A Helical Minibinder Against a Bacterial CENP-V/GFA Domain Protein

The starting design was an 83-residue helical minibinder, modelled with its second, third and fourth helices against a bacterial CENP-V/GFA domain-containing protein. All the structures here were predicted, and every change in binding was a model's assessment of those structures, with nothing measured.

Target sequence: MLAATCHCKAVHIEVDAPPAAFNACQCSICRRYGALWAYYRPDEVRIAGETEFYCWGDRTLEFHRCRQCGCVTHWAPTDRTETRMAVNGRLFDPADVATVPVRGSPGPA

Starting design: ESVKKMIDRYVKKLAKFAEKNKGKYDKISKEAHKFMRKLIKEAKKNGLKKKEIRKEMRKFREEIREELGDEGLYGMLLHHSNQ

On the binder's helix 4, Leu78, His79 and His80 lay along a patch of the target that included Cys25, Cys30, Trp37, Phe63 and Trp75. Just beyond, binder Asn82 hydrogen-bonded to the target backbone between Trp56 and Thr60. Helix 2 followed the target's Arg103 to Pro108 segment. Helix 3 faced charged ground, with binder Lys50 paired to target Asp58, binder Arg58 and Arg61 to target Glu82, and binder Arg65 near target Arg84.

1. H33R ranked about level with the starting design, which remained the current lead. On helix 2, binder His33 had only grazed target Pro106, Gly107 and Pro108. Arginine lay against Pro106 and hydrogen-bonded to its backbone, but ordering such a flexible side chain may have cost as much as the bond returned.

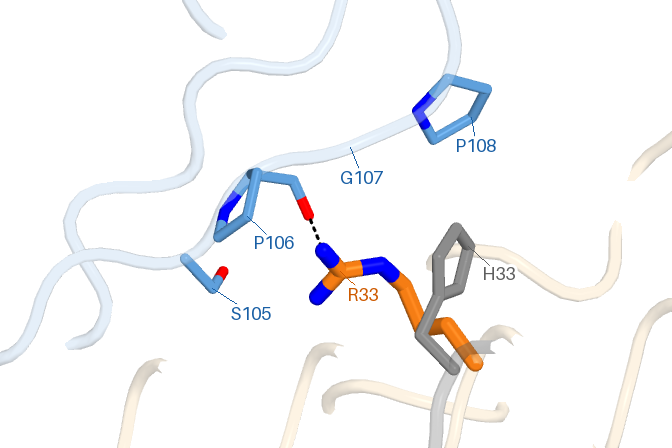
H33R beside target Ser105 to Pro108, with the old side chain in gray, the new one in orange and the target's residues in blue. Here and below, any dashes link polar atoms that lie close in one sampled model; some don't hold up in repeat predictions, and the text doesn't count them.

2. N82F made no real difference to the ranking and was not kept. The binder's tail gave up the asparagine's hydrogen bonds, and the phenylalanine rested on target Thr60 and Leu61 instead. Nonpolar contact apparently made up for the polar contact lost.

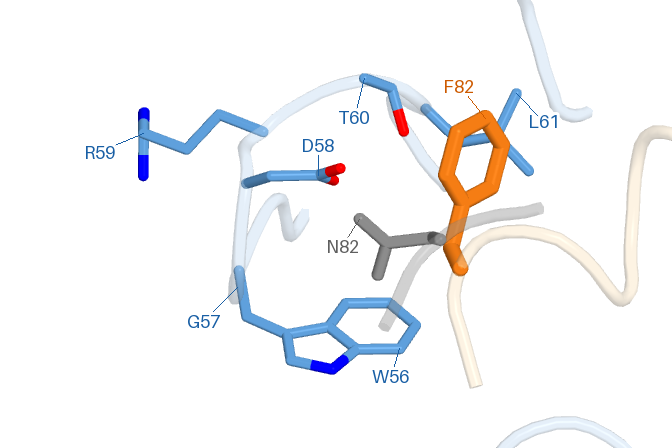
N82F with target residues Trp56 to Leu61.

3. With R65Y the design ranked higher and became the current lead. Binder Arg65, on helix 3, had held its positive charge close to target Arg84, whereas the neutral tyrosine just brushed target Arg41 and Arg84. Since the ring added so little contact, relief of repulsion is the likeliest explanation. The gain came even though binder Tyr74 lost its hydrogen bond to target Glu82.

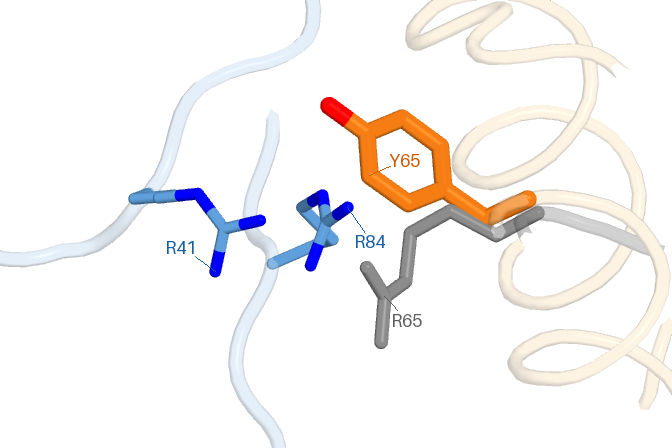
R65Y near target Arg41 and Arg84.

4. E71D ranked alongside the current lead and was set aside. Binder Glu71, on helix 4, had formed salt bridges with target Arg41 and Arg84, and the shorter aspartate reached only Arg84. Keeping an acid beside this basic patch seems to have been enough.

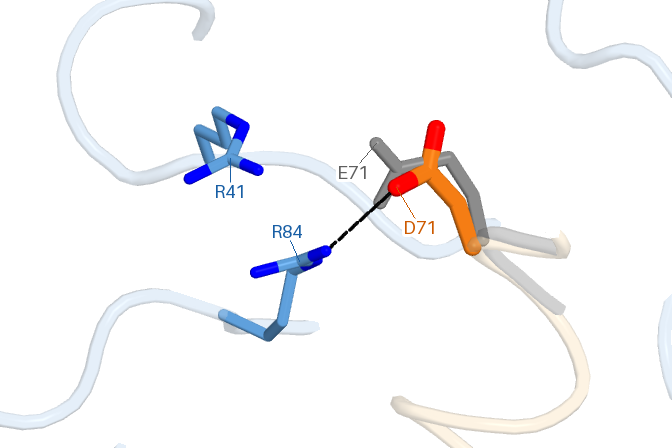
E71D facing target Arg41 and Arg84.

5. The design carrying R54G/R61K/Y74F ranked far lower. In the current lead, binder Arg54 touched target Thr60, binder Arg61 paired with target Glu82, and binder Tyr74 lay against target Arg84. The variant could not be placed reliably, so there were no new contacts to interpret. Glycine may have loosened helix 3, but the loss cannot be assigned to any one substitution.

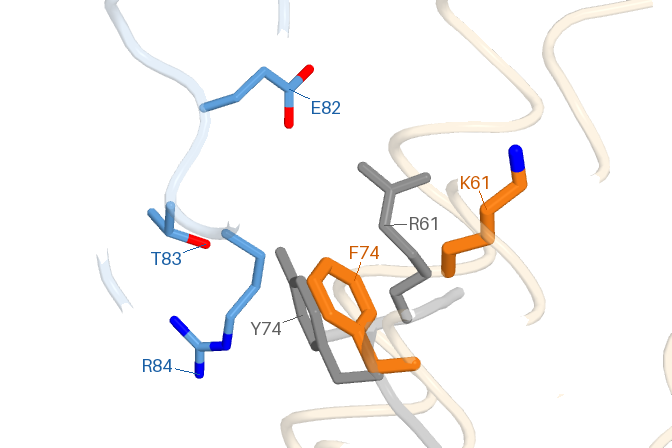
Y74F and R61K with target Glu82, Thr83 and Arg84.

6. R58A lowered the ranking. Binder Arg58 had reached from helix 3 to lie against target Thr81 and hydrogen-bond to it, while alanine made only glancing contact with target Glu82. A methyl group was probably too short for this target loop, and it offered no hydrogen-bond donor.

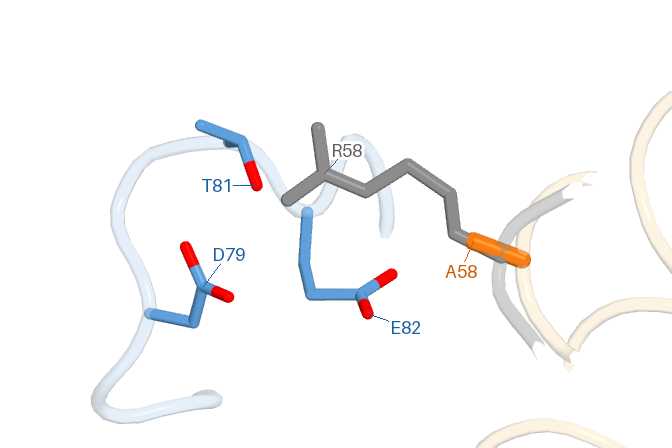
R58A opposite target Asp79, Thr81 and Glu82.

7. H79N ranked below the current lead. Binder His79 had nestled among target Cys30, Trp37, Phe63 and Trp75, with a hydrogen bond to Trp75. Asparagine lost these contacts and merely skimmed target Gly107, and binder Leu78 came away from target Arg84. A small amide can mimic some of histidine's hydrogen bonding, but it apparently could not fill this aromatic pocket.

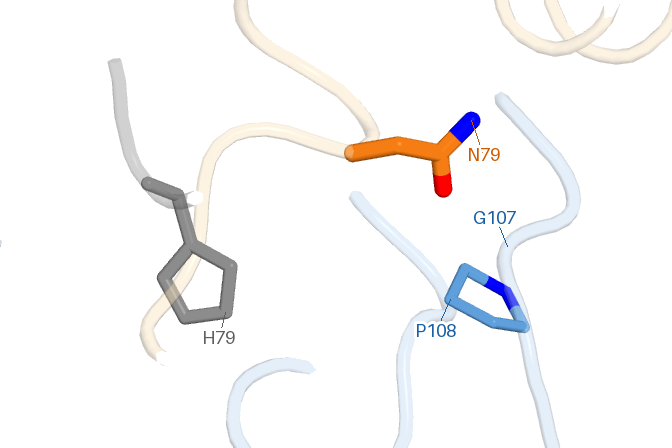
H79N with target Gly107 and Pro108, the old binder laid onto the new pose.

8. L78E sent the design far down the ranking. Binder Leu78 had sat against target Trp75 and Arg84. Glutamate left both, and the whole binder shifted, breaking the salt bridge from its Lys50 to target Asp58. Despite the nearby arginine, the site seems to have favored a nonpolar side chain, presumably because burying a carboxylate against tryptophan is costly.

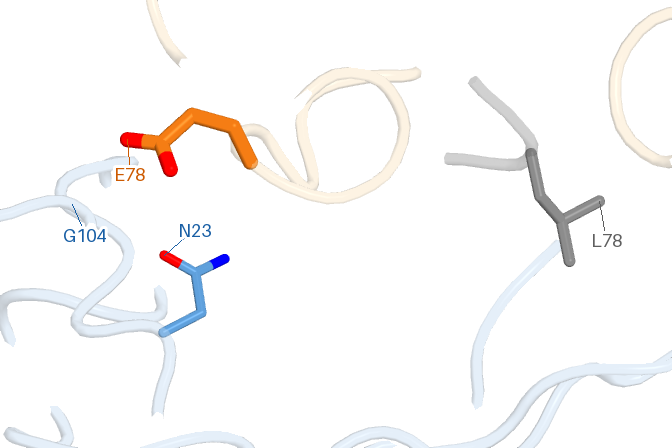
L78E with target Asn23 and Gly104, the old binder superimposed on the new pose.

9. After G72I the ranking was essentially unchanged, and glycine stayed. Binder Gly72, on helix 4, had scarcely reached target Tyr39 and Arg103. Isoleucine packed against both and against target Ala21, while binder Asp26 lost its hydrogen bond to the backbone of target Gly104. The gain and the loss may have cancelled.

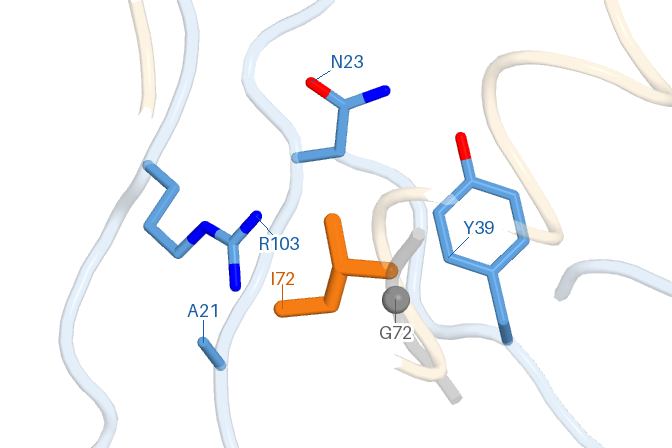
G72I among target Ala21, Asn23, Tyr39 and Arg103.

10. M76G ranked lower. Binder Met76 had made only light contact with target Asn23, Tyr39 and Ser105, and glycine made no lasting contact at all. The binder moved, losing its polar links to target Asp58 and Gly104. Methionine's own contacts hardly explain this, and a flexible glycine may instead have unsettled helix 4.

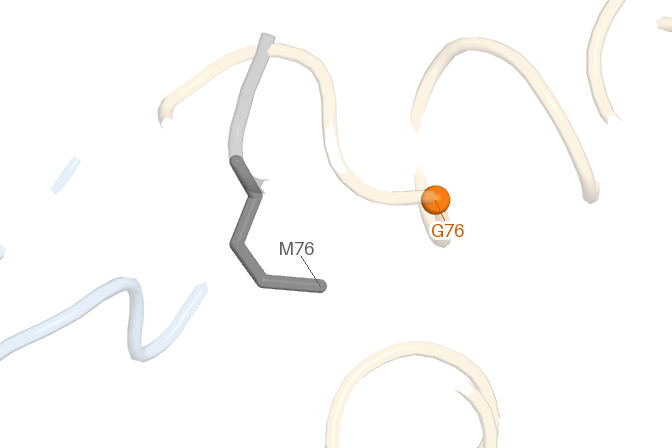
M76G, with the old binder laid onto the new pose and no target residue close enough to draw.

11. Y25I placed the design below the current lead. Binder Tyr25, on helix 2, had leaned on target Arg103, and isoleucine did too, so the contacts leave the drop unexplained. One possibility is that a flat aromatic ring suits arginine's charged group better than a branched aliphatic chain does.

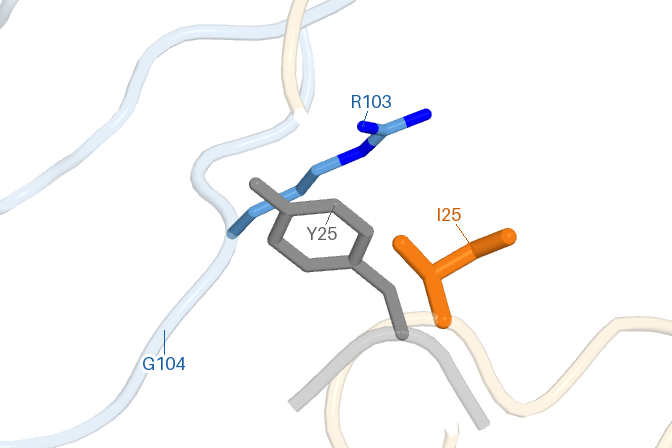
Y25I next to target Arg103 and Gly104.

12. H80F ranked on a par with the current lead and was not adopted. Binder His80 had touched target Cys25, Cys27, Gly107 and Pro108, whereas phenylalanine settled on target Pro106. That the ring could change partners so cheaply suggests that those particular histidine contacts were dispensable.

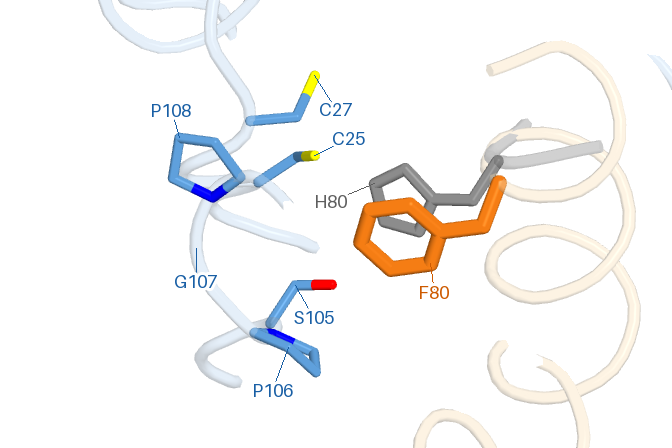
H80F with target Cys25, Cys27 and Ser105 to Pro108.

13. G72Y ranked far higher, and this design, which retained R65Y, became the current lead. Where glycine had offered almost nothing, binder Tyr72 spread across target Ala21, Asn23 and Arg103 and hydrogen-bonded to Asn23. A salt bridge from binder Asp70 to target Arg103 was lost. Isoleucine had also added packing here without benefit, so tyrosine's advantage probably lay in its reach, its flat ring or its hydrogen bond.

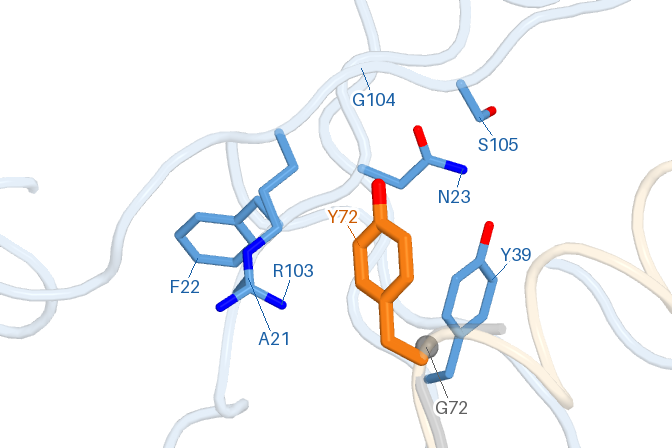
G72Y with target residues including Ala21, Asn23, Tyr39 and Arg103.

14. H33D/I40R/K50Y raised the ranking, and all three substitutions passed into the current lead. Binder Arg40 formed a salt bridge with target Asp58, where isoleucine had made no stable contact. Binder Tyr50 kept the lysine's packing against that aspartate but not its charge pairing. Binder Asp33 touched target Pro108 in place of Pro106 and Gly107. Elsewhere, binder Arg54 gained a hydrogen bond to the backbone of target Asp58. A fuller grip around this residue could account for the gain, though none of the substitutions was tested alone.

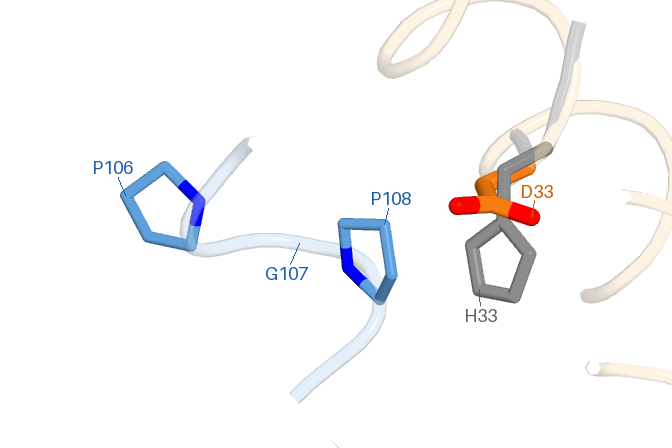
H33D beside target Pro106, Gly107 and Pro108.

15. With Y72G/S81F/N82F the design ranked far lower. Returning binder position 72 to glycine removed the tyrosine's packing and its hydrogen bond to target Asn23. Binder Phe81 found no steady partner, where serine had been marginal already, and binder Phe82 touched target Thr60 and Leu61 without the asparagine's backbone hydrogen bonds. Designs 2 and 13 point to the loss of Tyr72 as the main cause, although the phenylalanines may have contributed.

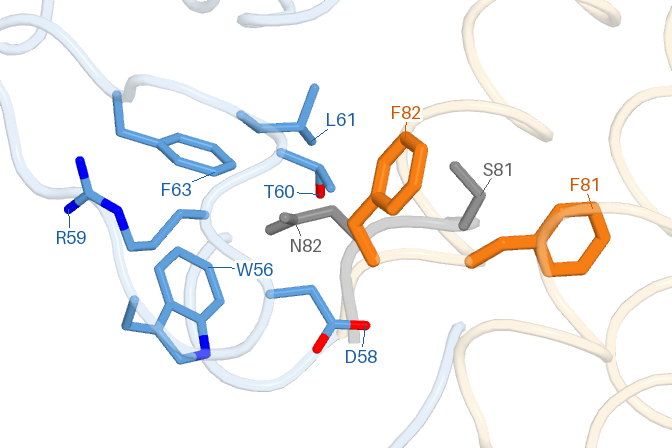
N82F and S81F with target residues including Trp56, Asp58, Thr60 and Leu61.

16. L78Y/H79F/S81F ranked far below the current lead. Binder Leu78 had fitted against target Leu61, Trp75 and Arg84, binder His79 had occupied its pocket with a hydrogen bond now to target Tyr39, and binder Ser81 had been peripheral. No trustworthy arrangement of the new complex emerged. Three larger side chains within one helical turn may have overcrowded the site, but their effects cannot be separated.

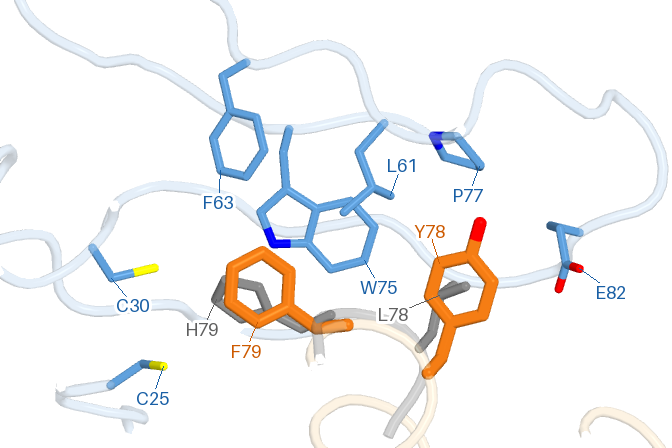
H79F and L78Y with target residues including Cys25, Cys30, Leu61, Phe63 and Trp75.

17. N82K left the ranking much as it was, so asparagine was retained. Binder Asn82 had hydrogen-bonded to the backbone of target Thr60 and Leu61, whereas lysine lay along target Trp56, Leu61 and Phe63. Binder Arg40 also lost its salt bridge to target Asp58. As with phenylalanine, packing at this position seemed able to stand in for hydrogen bonding.

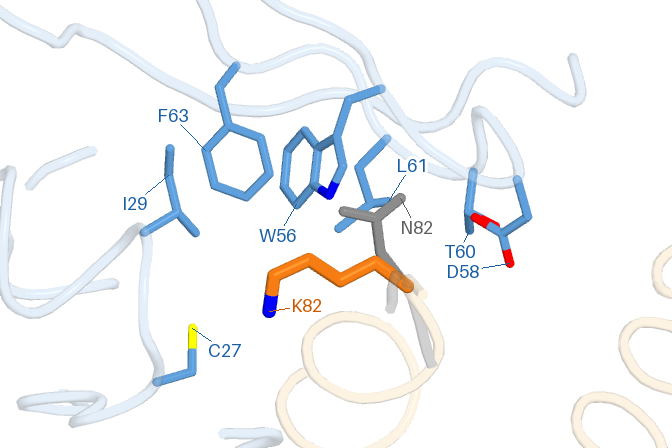
N82K with target residues including Trp56, Thr60, Leu61 and Phe63.

18. The R54N/H79F/S81T design ranked lower. Binder Asn54 lost the arginine's hydrogen bonds to target Asp58 and Thr60. Binder Phe79 still sat among the target's cysteines and aromatic rings but lacked the hydrogen bond to target Tyr39, while binder Thr81 stayed as peripheral as serine. The salt bridge from binder Arg40 also went. Lost polar contacts are a plausible cause, without any one substitution being singled out.

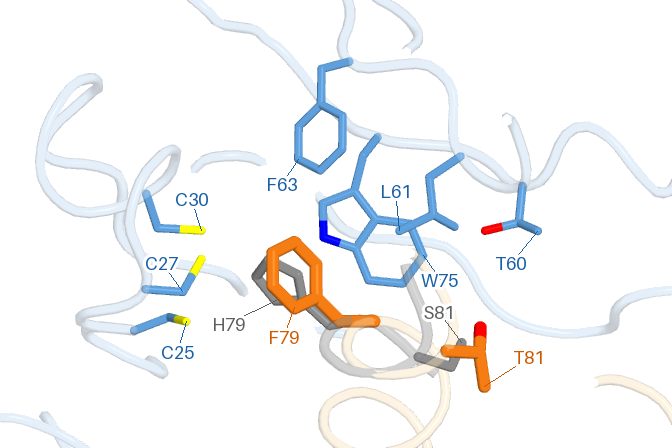
H79F and S81T with target residues including Cys25, Cys30, Thr60, Phe63 and Trp75.

19. D26E/Y72A/G75F fell far lower in the ranking. Binder Asp26 had hydrogen-bonded to the backbone of target Gly104, binder Tyr72 had covered the patch around target Asn23, and binder Gly75 had lightly touched target Tyr39 and Trp75. The variant's placement was too uncertain to show what replaced these contacts. Losing the tyrosine probably hurt, and a phenylalanine at 75 may have had no room, but the substitutions were not tested separately.

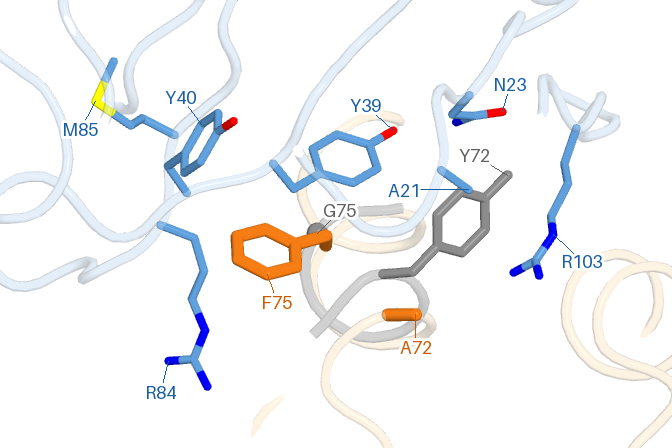
Y72A and G75F with target residues including Ala21, Asn23, Tyr39, Arg84 and Arg103.

The best design overall was design 14, carrying H33D/I40R/K50Y/R65Y/G72Y. It ranked far higher than the starting design, and its interface was predicted with confidence.

Final design: ESVKKMIDRYVKKLAKFAEKNKGKYDKISKEADKFMRKLRKEAKKNGLKYKEIRKEMRKFREEIYEELGDEYLYGMLLHHSNQ

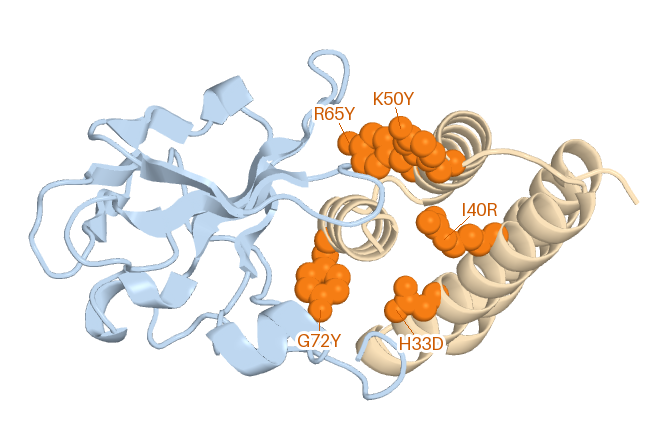
The whole final complex, with the target in pale blue, the binder in pale orange and the side chains that differ from the start as orange spheres.

The predictions favored a binder anchored through helix 4. That meant a tyrosine at 72 to cover target Ala21, Tyr39 and Arg103 and hydrogen-bond to target Asn23, a nonpolar leucine at 78 against target Trp75, and a histidine at 79, offering both a ring and a hydrogen bond to the pocket of cysteines and aromatics. Around this core, they preferred tyrosine to isoleucine at binder position 25, arginine to alanine at 58, and neutral tyrosine to arginine at 65. They also favored binder Asp33, Arg40 and Tyr50 as a set, the last two joining binder Arg54 around target Asp58. Binder positions 71, 80 and 82 tolerated the single substitutions tried.

Predicted binding suffered with a positive charge at binder position 65 beside target Arg84, an acid at 78, a small amide at 79, or glycine at 72 or 76. On the less direct evidence of combined substitutions, the predictions also argued against shortening binder Arg54 and against crowding several new aromatic rings into the end of helix 4.